Mutating a minibinder against a zinc- or iron-chelating domain protein

A phenylalanine on one of the target's helices was the landmark of this site, with a methionine and a histidine close by. The target was a zinc- or iron-chelating domain-containing protein from Chitinophagaceae, and the binder was a 65-residue miniprotein. All structures and outcomes here are model predictions, with no experimental measurement behind them.

Target sequence: MKLTHQLNVIEQAGTEKEAENYQFRQFLYQQNSADIDVIVHELDAAITPQVDCTACGNCCQSLMINVTPVENERLASHLQMPVAEFTQQYIETSLQGDMIVNTIPCHFLQNKCCTVYEYRFQECRTFPGLHLPDFTGRLFSTFMHYGRCPIIYNVTEQLKQRLQWQYQPADTDS

Starting binder: SEYKRVKKKFKKRGYTVQMDSYGRLGLRDPKGKVVVDPKSMKVPITEEDQKEQLDRMEEVIEKNQ

Co-folded model of the target and the binder:
């Protein structure tokens, strides 16, 4: 399976295909969720290993990263830092007590690679979440990252082909 | 997109709109402090959900004036 890896091409497609992807989301909302999940999970299993997230780094450059207290303590321990010092240096705490990595790009990103990859936060491990059930329940948020994530982009484009779905613009082409 | 347009609009006022992995929006003020927490937002399902988040952020910006 040949994949598109170039981030600039994927970003351009995210802009150019807004109307197409809106139509595709409307189509997907009408499908059986479990049937779509079978295809998406197969595509995720095939595509995700071909994308080197330690060489991509795009989500580390652009996402707000939510952190739990347990993960905060775990990474602090790995770096041999007191938790209070780690939190002061790397974490912003909201008025509600929620923790977020205090910079974008993430402090732990160097040369497009996460320097703490084995201990990365759960949100970083789970993203883009295409292995999870109920893909059709998360379409809007997933497609907001279509122009950011090579995995989402390639799974989406292959899903269109697997479903034999074609964009039908209202009044442009012929 | 409306998201990109509003993000640029707020940036001209010194505010930075950012997004978590769930598509929830957060907002940083000109000093870089988080003034809208993405966890305070519902996970957006539609464009209207996202518009509500952007409108809420604009209210926060106006109150900081």
């Amino acid at each position: 399976m040949k994949l598109t890896h170039q981030l600039n091409v994927i970003e351009q497609a995210g802009t150019e295909k807004e109307a197409e992807n809106y139509q595709f989301r409307q189509f997907l909302y009408q499908q059986n969720s479990a049937d779509i999940d079978v295809i998406v999970h197969e595509l995720d299993a095939a595509i995700t290993p071909q994308v080197d997230c330690t060489a991509c780094g795009n989500c580390c450059q652009s996402l707000m990263i939510n952190v739990t207290p347990v993960e905060n303590e775990r990474l602090a321990s790995h770096l041999q830092m007191p938790v209070a010092e780690f939190t002061q240096q790397y974490i912003e705490t909201s008025l509600q007590g929620d923790m977020i990595v205090n910079t974008i790009p993430c402090h732990f990103l160097q040369n497009k690679c996460c320097t703490v990859y084995e201990y990365r936060f759960q949100e970083c491990r789970t993203f883009p979440g295409l292995h999870l059930p109920d893909f059709t329940g998360r379409l809007f948020s997933t497609f907001m990252h279509y122009g950011r994530c090579p995995i989402i982009y390639n799974v989406t484009e292959q899903l269109k082909q697997r479903l034999q779905w074609q964009y039908q613009p209202a009044d442009t082409d012929s | 997109s409306e998201y990109k347009r509003v993000k640029k609009k707020f940036k001209k006022r010194g505010y930075t709109v950012q997004m978590d992995s769930y598509g929830r929006l957060g907002l940083r003020d000109p000093k870089g402090k988080v003034v809208v927490d993405p966890k305070s937002m519902k996970v957006p399902i539609t464009e209207e959900d996202q518009k509500e988040q952007l409108d809420r952020m604009e209210e926060v910006i106006e109150k900081n004036q």

That phenylalanine, F140, met binder residues P44, E47 and Q50. The binder's first strand lay against target M64, M144 and H145, while a long binder loop reached target E92, D98 and I100. Each variant was made from the current lead, initially the starting binder, and compared with it.

The binding outlook for T46D was likely positive, and it became the current lead. Threonine and aspartate alike only grazed target F140 from this loop position, while binder S21 lost its hydrogen bonds to target E123. These contacts did not explain the gain.

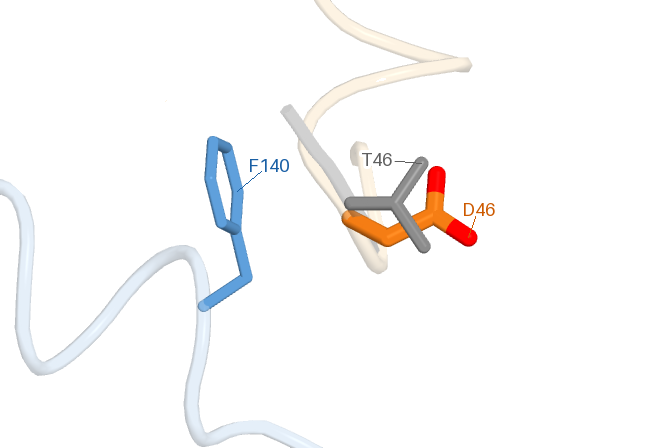
T46D near target F140, with the old side chain gray, the new one orange and target residues blue. These views use one predicted model apiece and draw its polar contacts as dashes; the description keeps to bonds found in a majority of the models.

For K39E/P44I, the predicted consequence was much worse binding. Both loop positions kept their neighbors, but E39 put a negative charge beside target D98, and backbone hydrogen bonds to target H145 and Y29 disappeared. Charge repulsion or the loss of proline's rigidity could have been responsible.

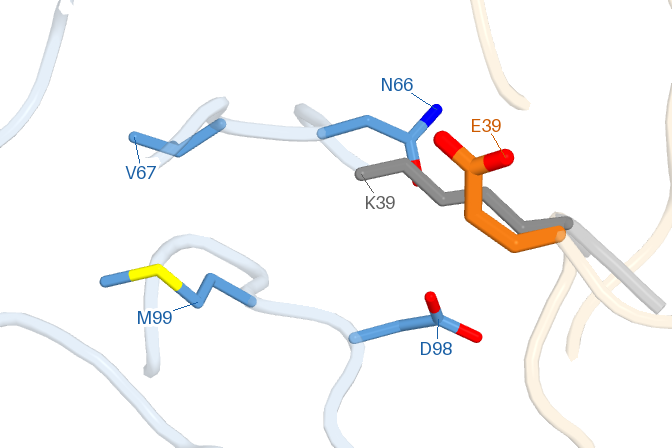
K39E with target N66, V67, D98 and M99.

Predicted binding, given R56Y, stayed level, and the lead was retained. Neither arginine nor tyrosine made lasting contact with the target from the binder's second helix, which probably explained the indifference.

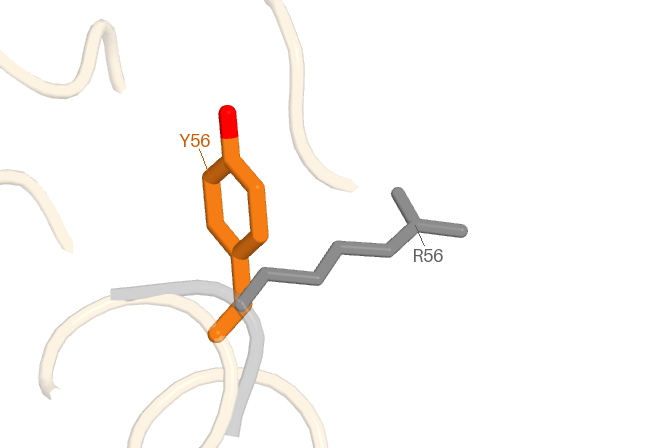
R56Y, with no target residue close enough to draw.

V35L had a likely neutral binding outlook and was not kept. Neither side chain engaged the target steadily from this loop. Nearby binder P38 lost contact with target I100, at no apparent cost.

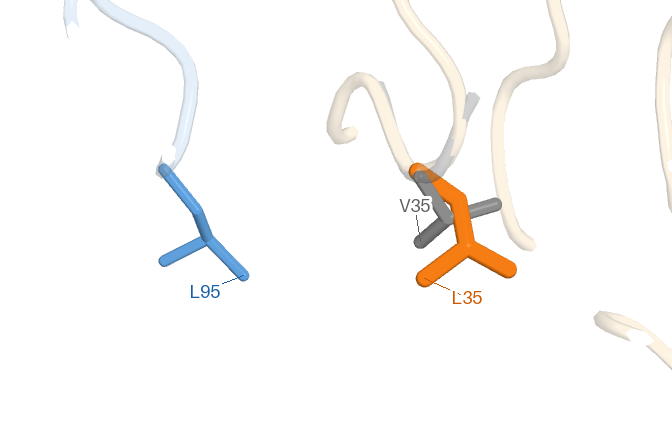
V35L with target L95.

With K4R, binding was predicted to hold, leaving the lead unchanged. Lysine in the first helix had only brushed target T15 and E18, whereas arginine formed a salt bridge with E18. A peripheral charge pair, competing with water, may have been worth little.

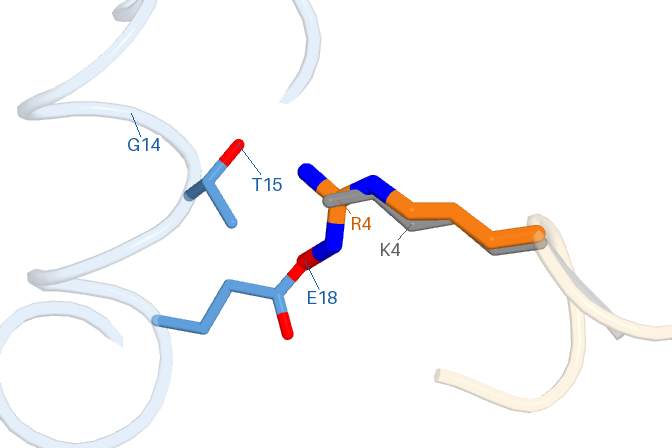
K4R with target G14, T15 and E18.

Modelled binding rose with Y22D/G23A, and both mutations entered the current lead. Binder Y22 had rested against target E123; its replacement only skimmed target S141 and H145. At the start of the second strand, alanine's methyl group settled against target S141 and M144, where glycine had offered no side chain. Binder S21 also regained its hydrogen bonds to target E123. A closer fit plausibly helped, although neither mutation was tested alone.

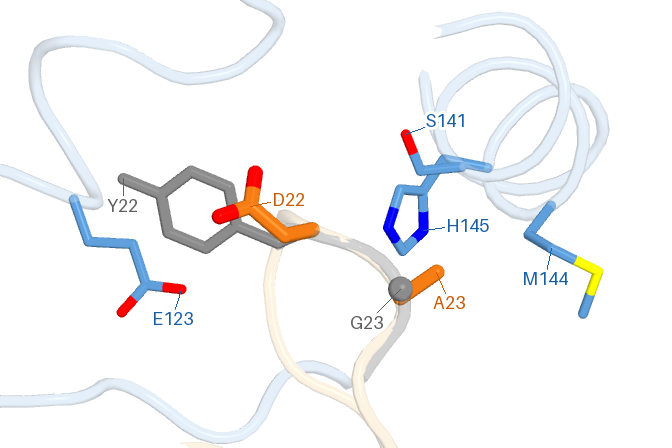
Y22D/G23A with target E123, S141, M144 and H145.

The outlook for binding with Q18T/M19S was likely negative. In the first strand, T18 still touched target M64 and I104, and S19 kept the backbone hydrogen bond to M64. Serine, however, lost methionine's contact with target M144 and H145. Leaving that surface uncovered was a plausible cost, though the threonine might also have contributed.

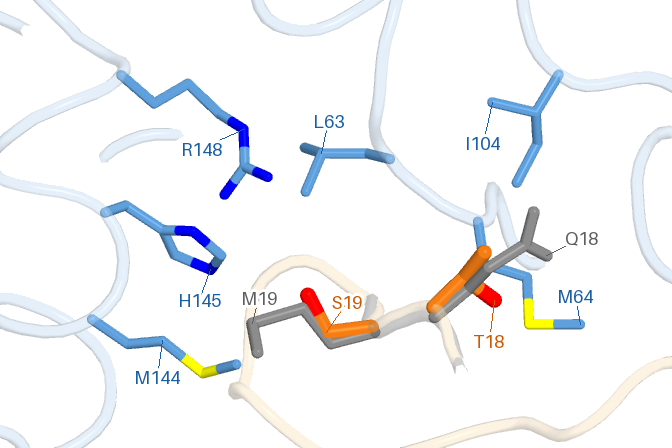
Q18T/M19S with target L63, M64, I104, M144, H145 and R148.

The computed consequence of A23L was a severe loss of binding. Leucine extended alanine's contacts with target S141 and M144 to include F140 and H145, but backbone hydrogen bonds from binder D20 to target H145 and binder S21 to target E123 vanished. The space apparently accommodated a methyl group, while a larger branch displaced its neighbors.

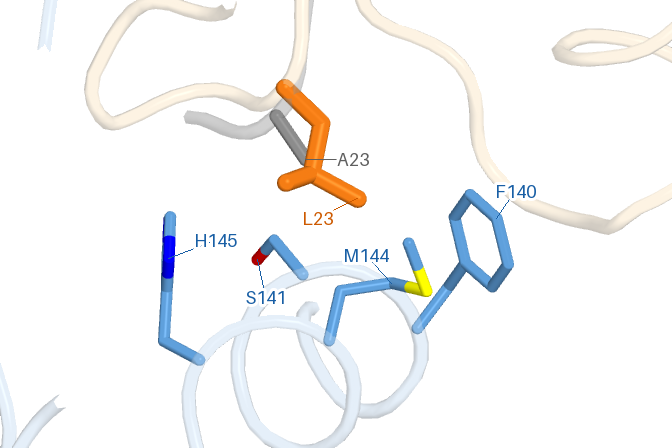
A23L with target F140, S141, M144 and H145.

Given D22S/Q50K, predicted binding dropped. Serine was as loosely engaged as aspartate had been, and K50 in the second helix touched target M144 as well as F140. Meanwhile, binder Y3 left target M144 and binder S21 lost its hydrogen bonds to target E123. A charge beside these nonpolar residues may have been unwelcome, but the mutations could not be judged separately.

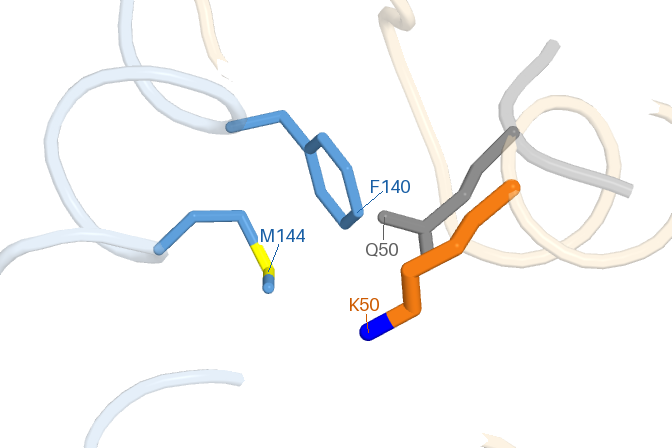
Q50K with target F140 and M144.

S21A carried a likely neutral outlook for binding and was set aside. Alanine in this loop retained contact with target F127 and the backbone hydrogen bond to target H145, but gave up serine's bonds to target E123. Binder R24 formed a salt bridge with that glutamate, perhaps compensating.

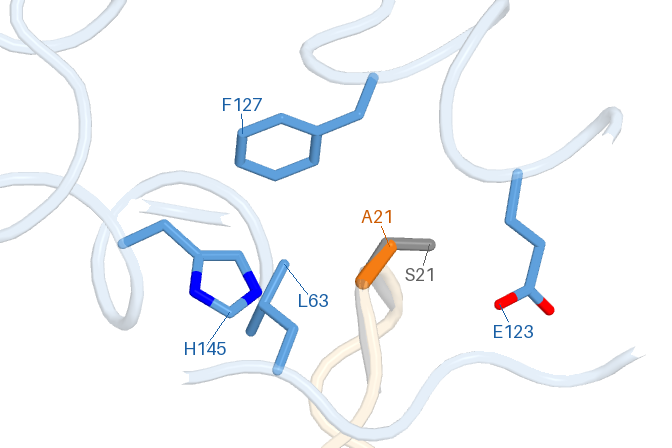
S21A with target L63, E123, F127 and H145.

For S21A/K39R, binding was expected to hold, so the lead stayed. Alanine behaved as before. Arginine kept lysine's contacts with target N66 and D98, adding hydrogen bonds to N66 and the backbone of target V67 and M99. Since S21A alone was neutral, these extra bonds seemed to add little.

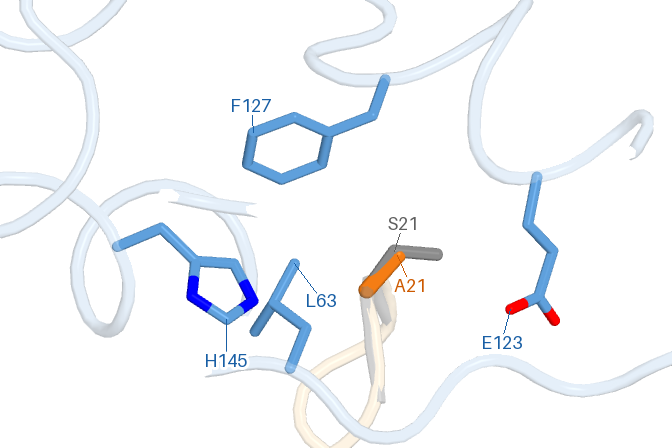
S21A with target L63, E123, F127 and H145.

Computed binding with D46N remained level, and aspartate was retained. Asparagine, similar in shape but uncharged, made the same glancing contact with target F140. The earlier gain at binder position 46 therefore probably did not require a negative charge.

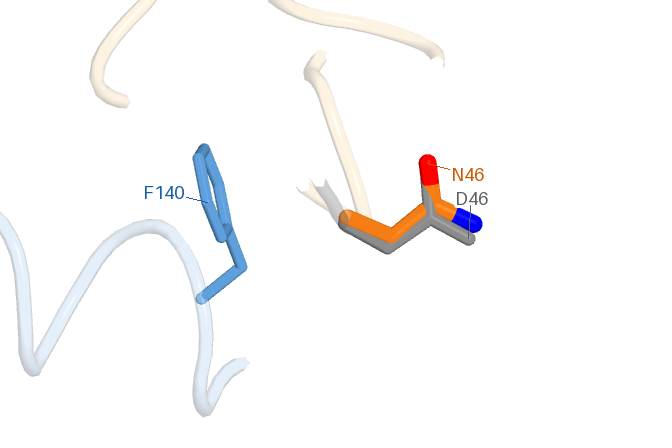
D46N with target F140.

The binding outlook for K4I was likely neutral, and it was not adopted. In the current lead, binder K4 formed a salt bridge with target E18; isoleucine made no stable contact. Together with K4R, this suggested that the charge pair was dispensable.

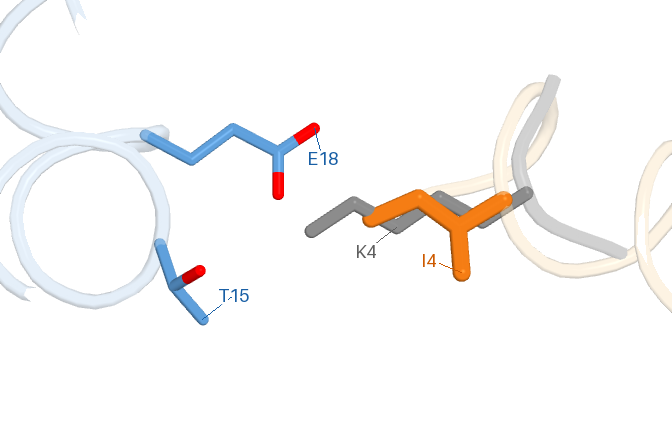
K4I with target T15 and E18.

Under Q18F/M19Y, modelled binding worsened sharply. F18 kept glutamine's neighbors, target M64 and I104, while Y19 spread beyond methionine's contacts onto target S62 and L63. Adjacent binder D20 lost its hydrogen bonds to target N66 and H145. One or both rings may have crowded the strand out of position.

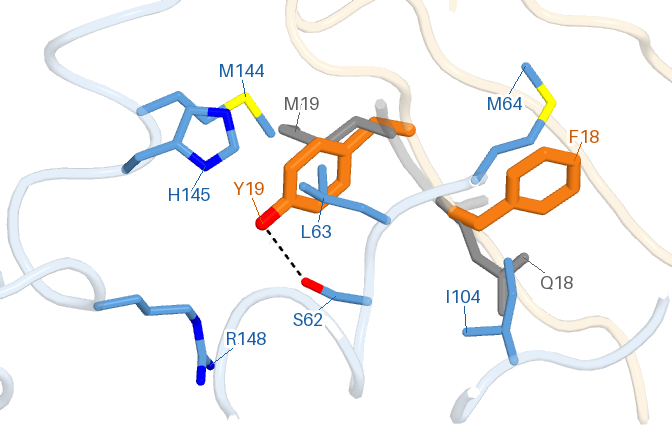
Q18F/M19Y with target S62, L63, M64, I104, M144, H145 and R148.

Predicted binding fell with D20H/Q50V. Histidine replaced aspartate's like-charge approach to target E123 with a hydrogen bond and kept the bonds to target N66 and H145, but lost contact with target M64. Valine still touched target F140, as glutamine had. The contacts left the decline unexplained, and neither mutation could be singled out.

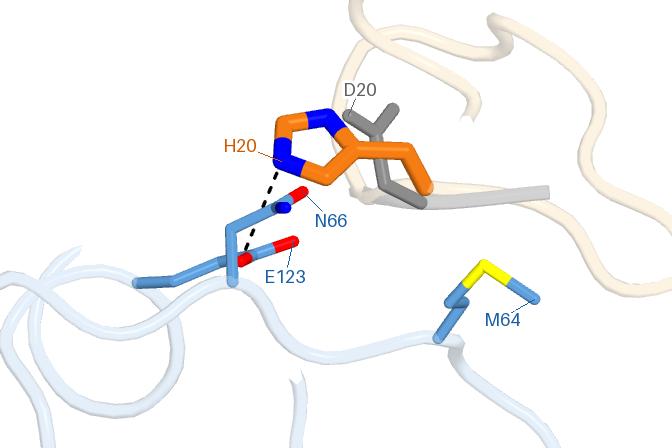
D20H with target M64, N66 and E123.

D37T/Q50M had a likely neutral outlook for binding and did not replace the lead. Loop residue D37 had bonded to target S94 while sitting near the like-charged target D98; threonine bonded to D98 instead. M50 added target M144 to its contact with F140. Both changes looked chemically suitable, but binder P44 left target F140 and binder E47 left target Y22, possibly offsetting any benefit.

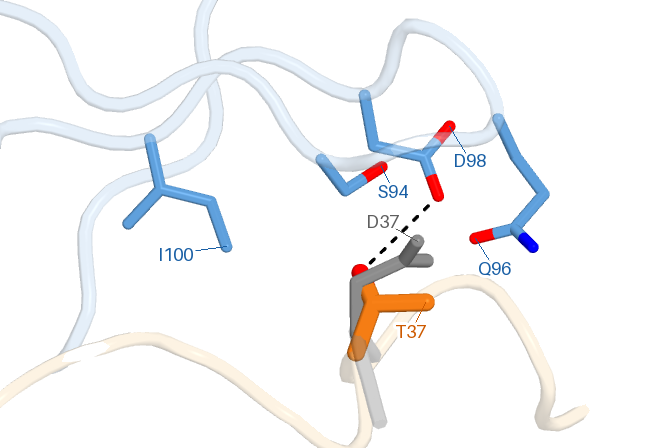
D37T with target S94, Q96, D98 and I100.

The predicted consequence of M19R was poorer binding. Arginine preserved methionine's backbone bond to target M64 and its contacts with target M144 and H145, even adding a hydrogen bond to the M144 backbone. It also brought a positive charge close to target R148. Repulsion, or the cost of partly burying that charge, probably outweighed the new bond.

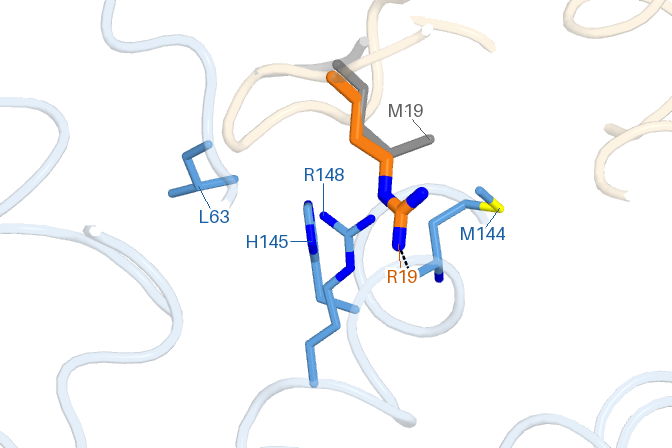
M19R with target L63, M144, H145 and R148.

Given S1Q/D46W, computed binding declined. At the binder's N-terminus, glutamine only brushed target E18, as serine had. Tryptophan exchanged aspartate's faint contact with target F140 for firmer contact with target Y29. The bulky ring may have disturbed its loop, although its effect was not isolated.

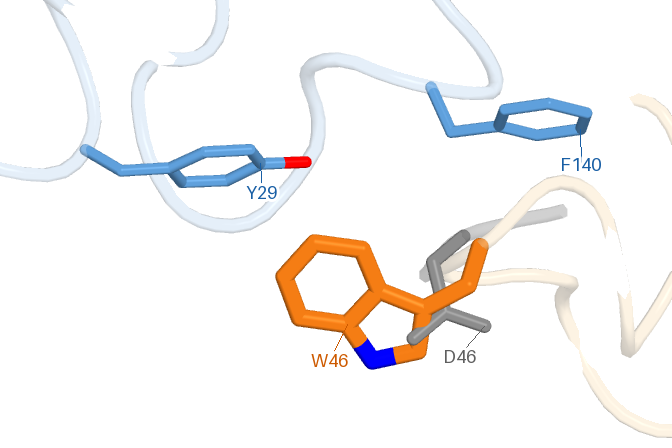
D46W with target Y29 and F140.

The best design overall was Y22D/G23A/T46D, which was predicted to bind far better than the starting binder and had a confidently modelled interface.

Final binder: SEYKRVKKKFKKRGYTVQMDSDARLGLRDPKGKVVVDPKSMKVPIDEEDQKEQLDRMEEVIEKNQ

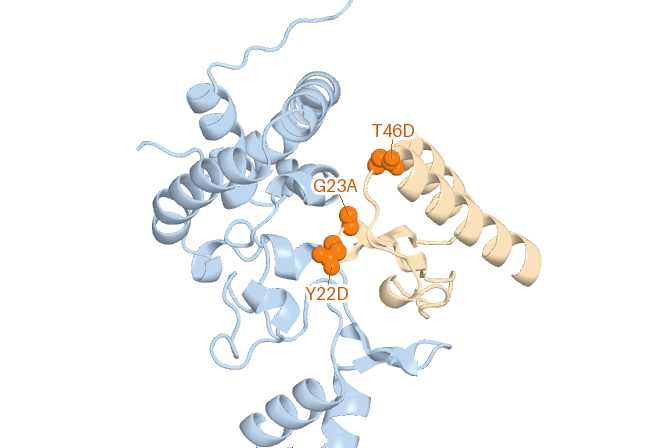
The final complex, with the target pale blue, the binder pale orange and side chains that differ from the start as orange spheres.

The predictions favored an interface centered on binder positions 18 to 23, with backbone hydrogen bonds to target M64, E123 and H145. Position 19 did best with flexible, uncharged methionine against target M144 and H145; arginine fared worse, as did serine and tyrosine in paired mutations. Position 23 suited a small alanine against target S141 and M144, introduced together with D22. Glutamine at binder position 18 and aspartate at 20 were never bettered, while 21 accepted serine or alanine.

Around this center, the favored design kept binder P44, E47 and Q50 against target F140, with salt bridges from binder E47 to target R25 and binder R28 to target E92. Binder position 46 suited aspartate or asparagine, and 39 suited lysine or arginine beside target D98. Positions 4, 35 and 56 tolerated the changes tried. The predictions argued against bulk at binder position 23 and positive charge near target R148, and less certainly against large rings at 18, 19 or 46 and added negative charge near target D98. Extra contacts alone were a poor guide to predicted binding, especially when they came at the expense of the central backbone hydrogen bonds.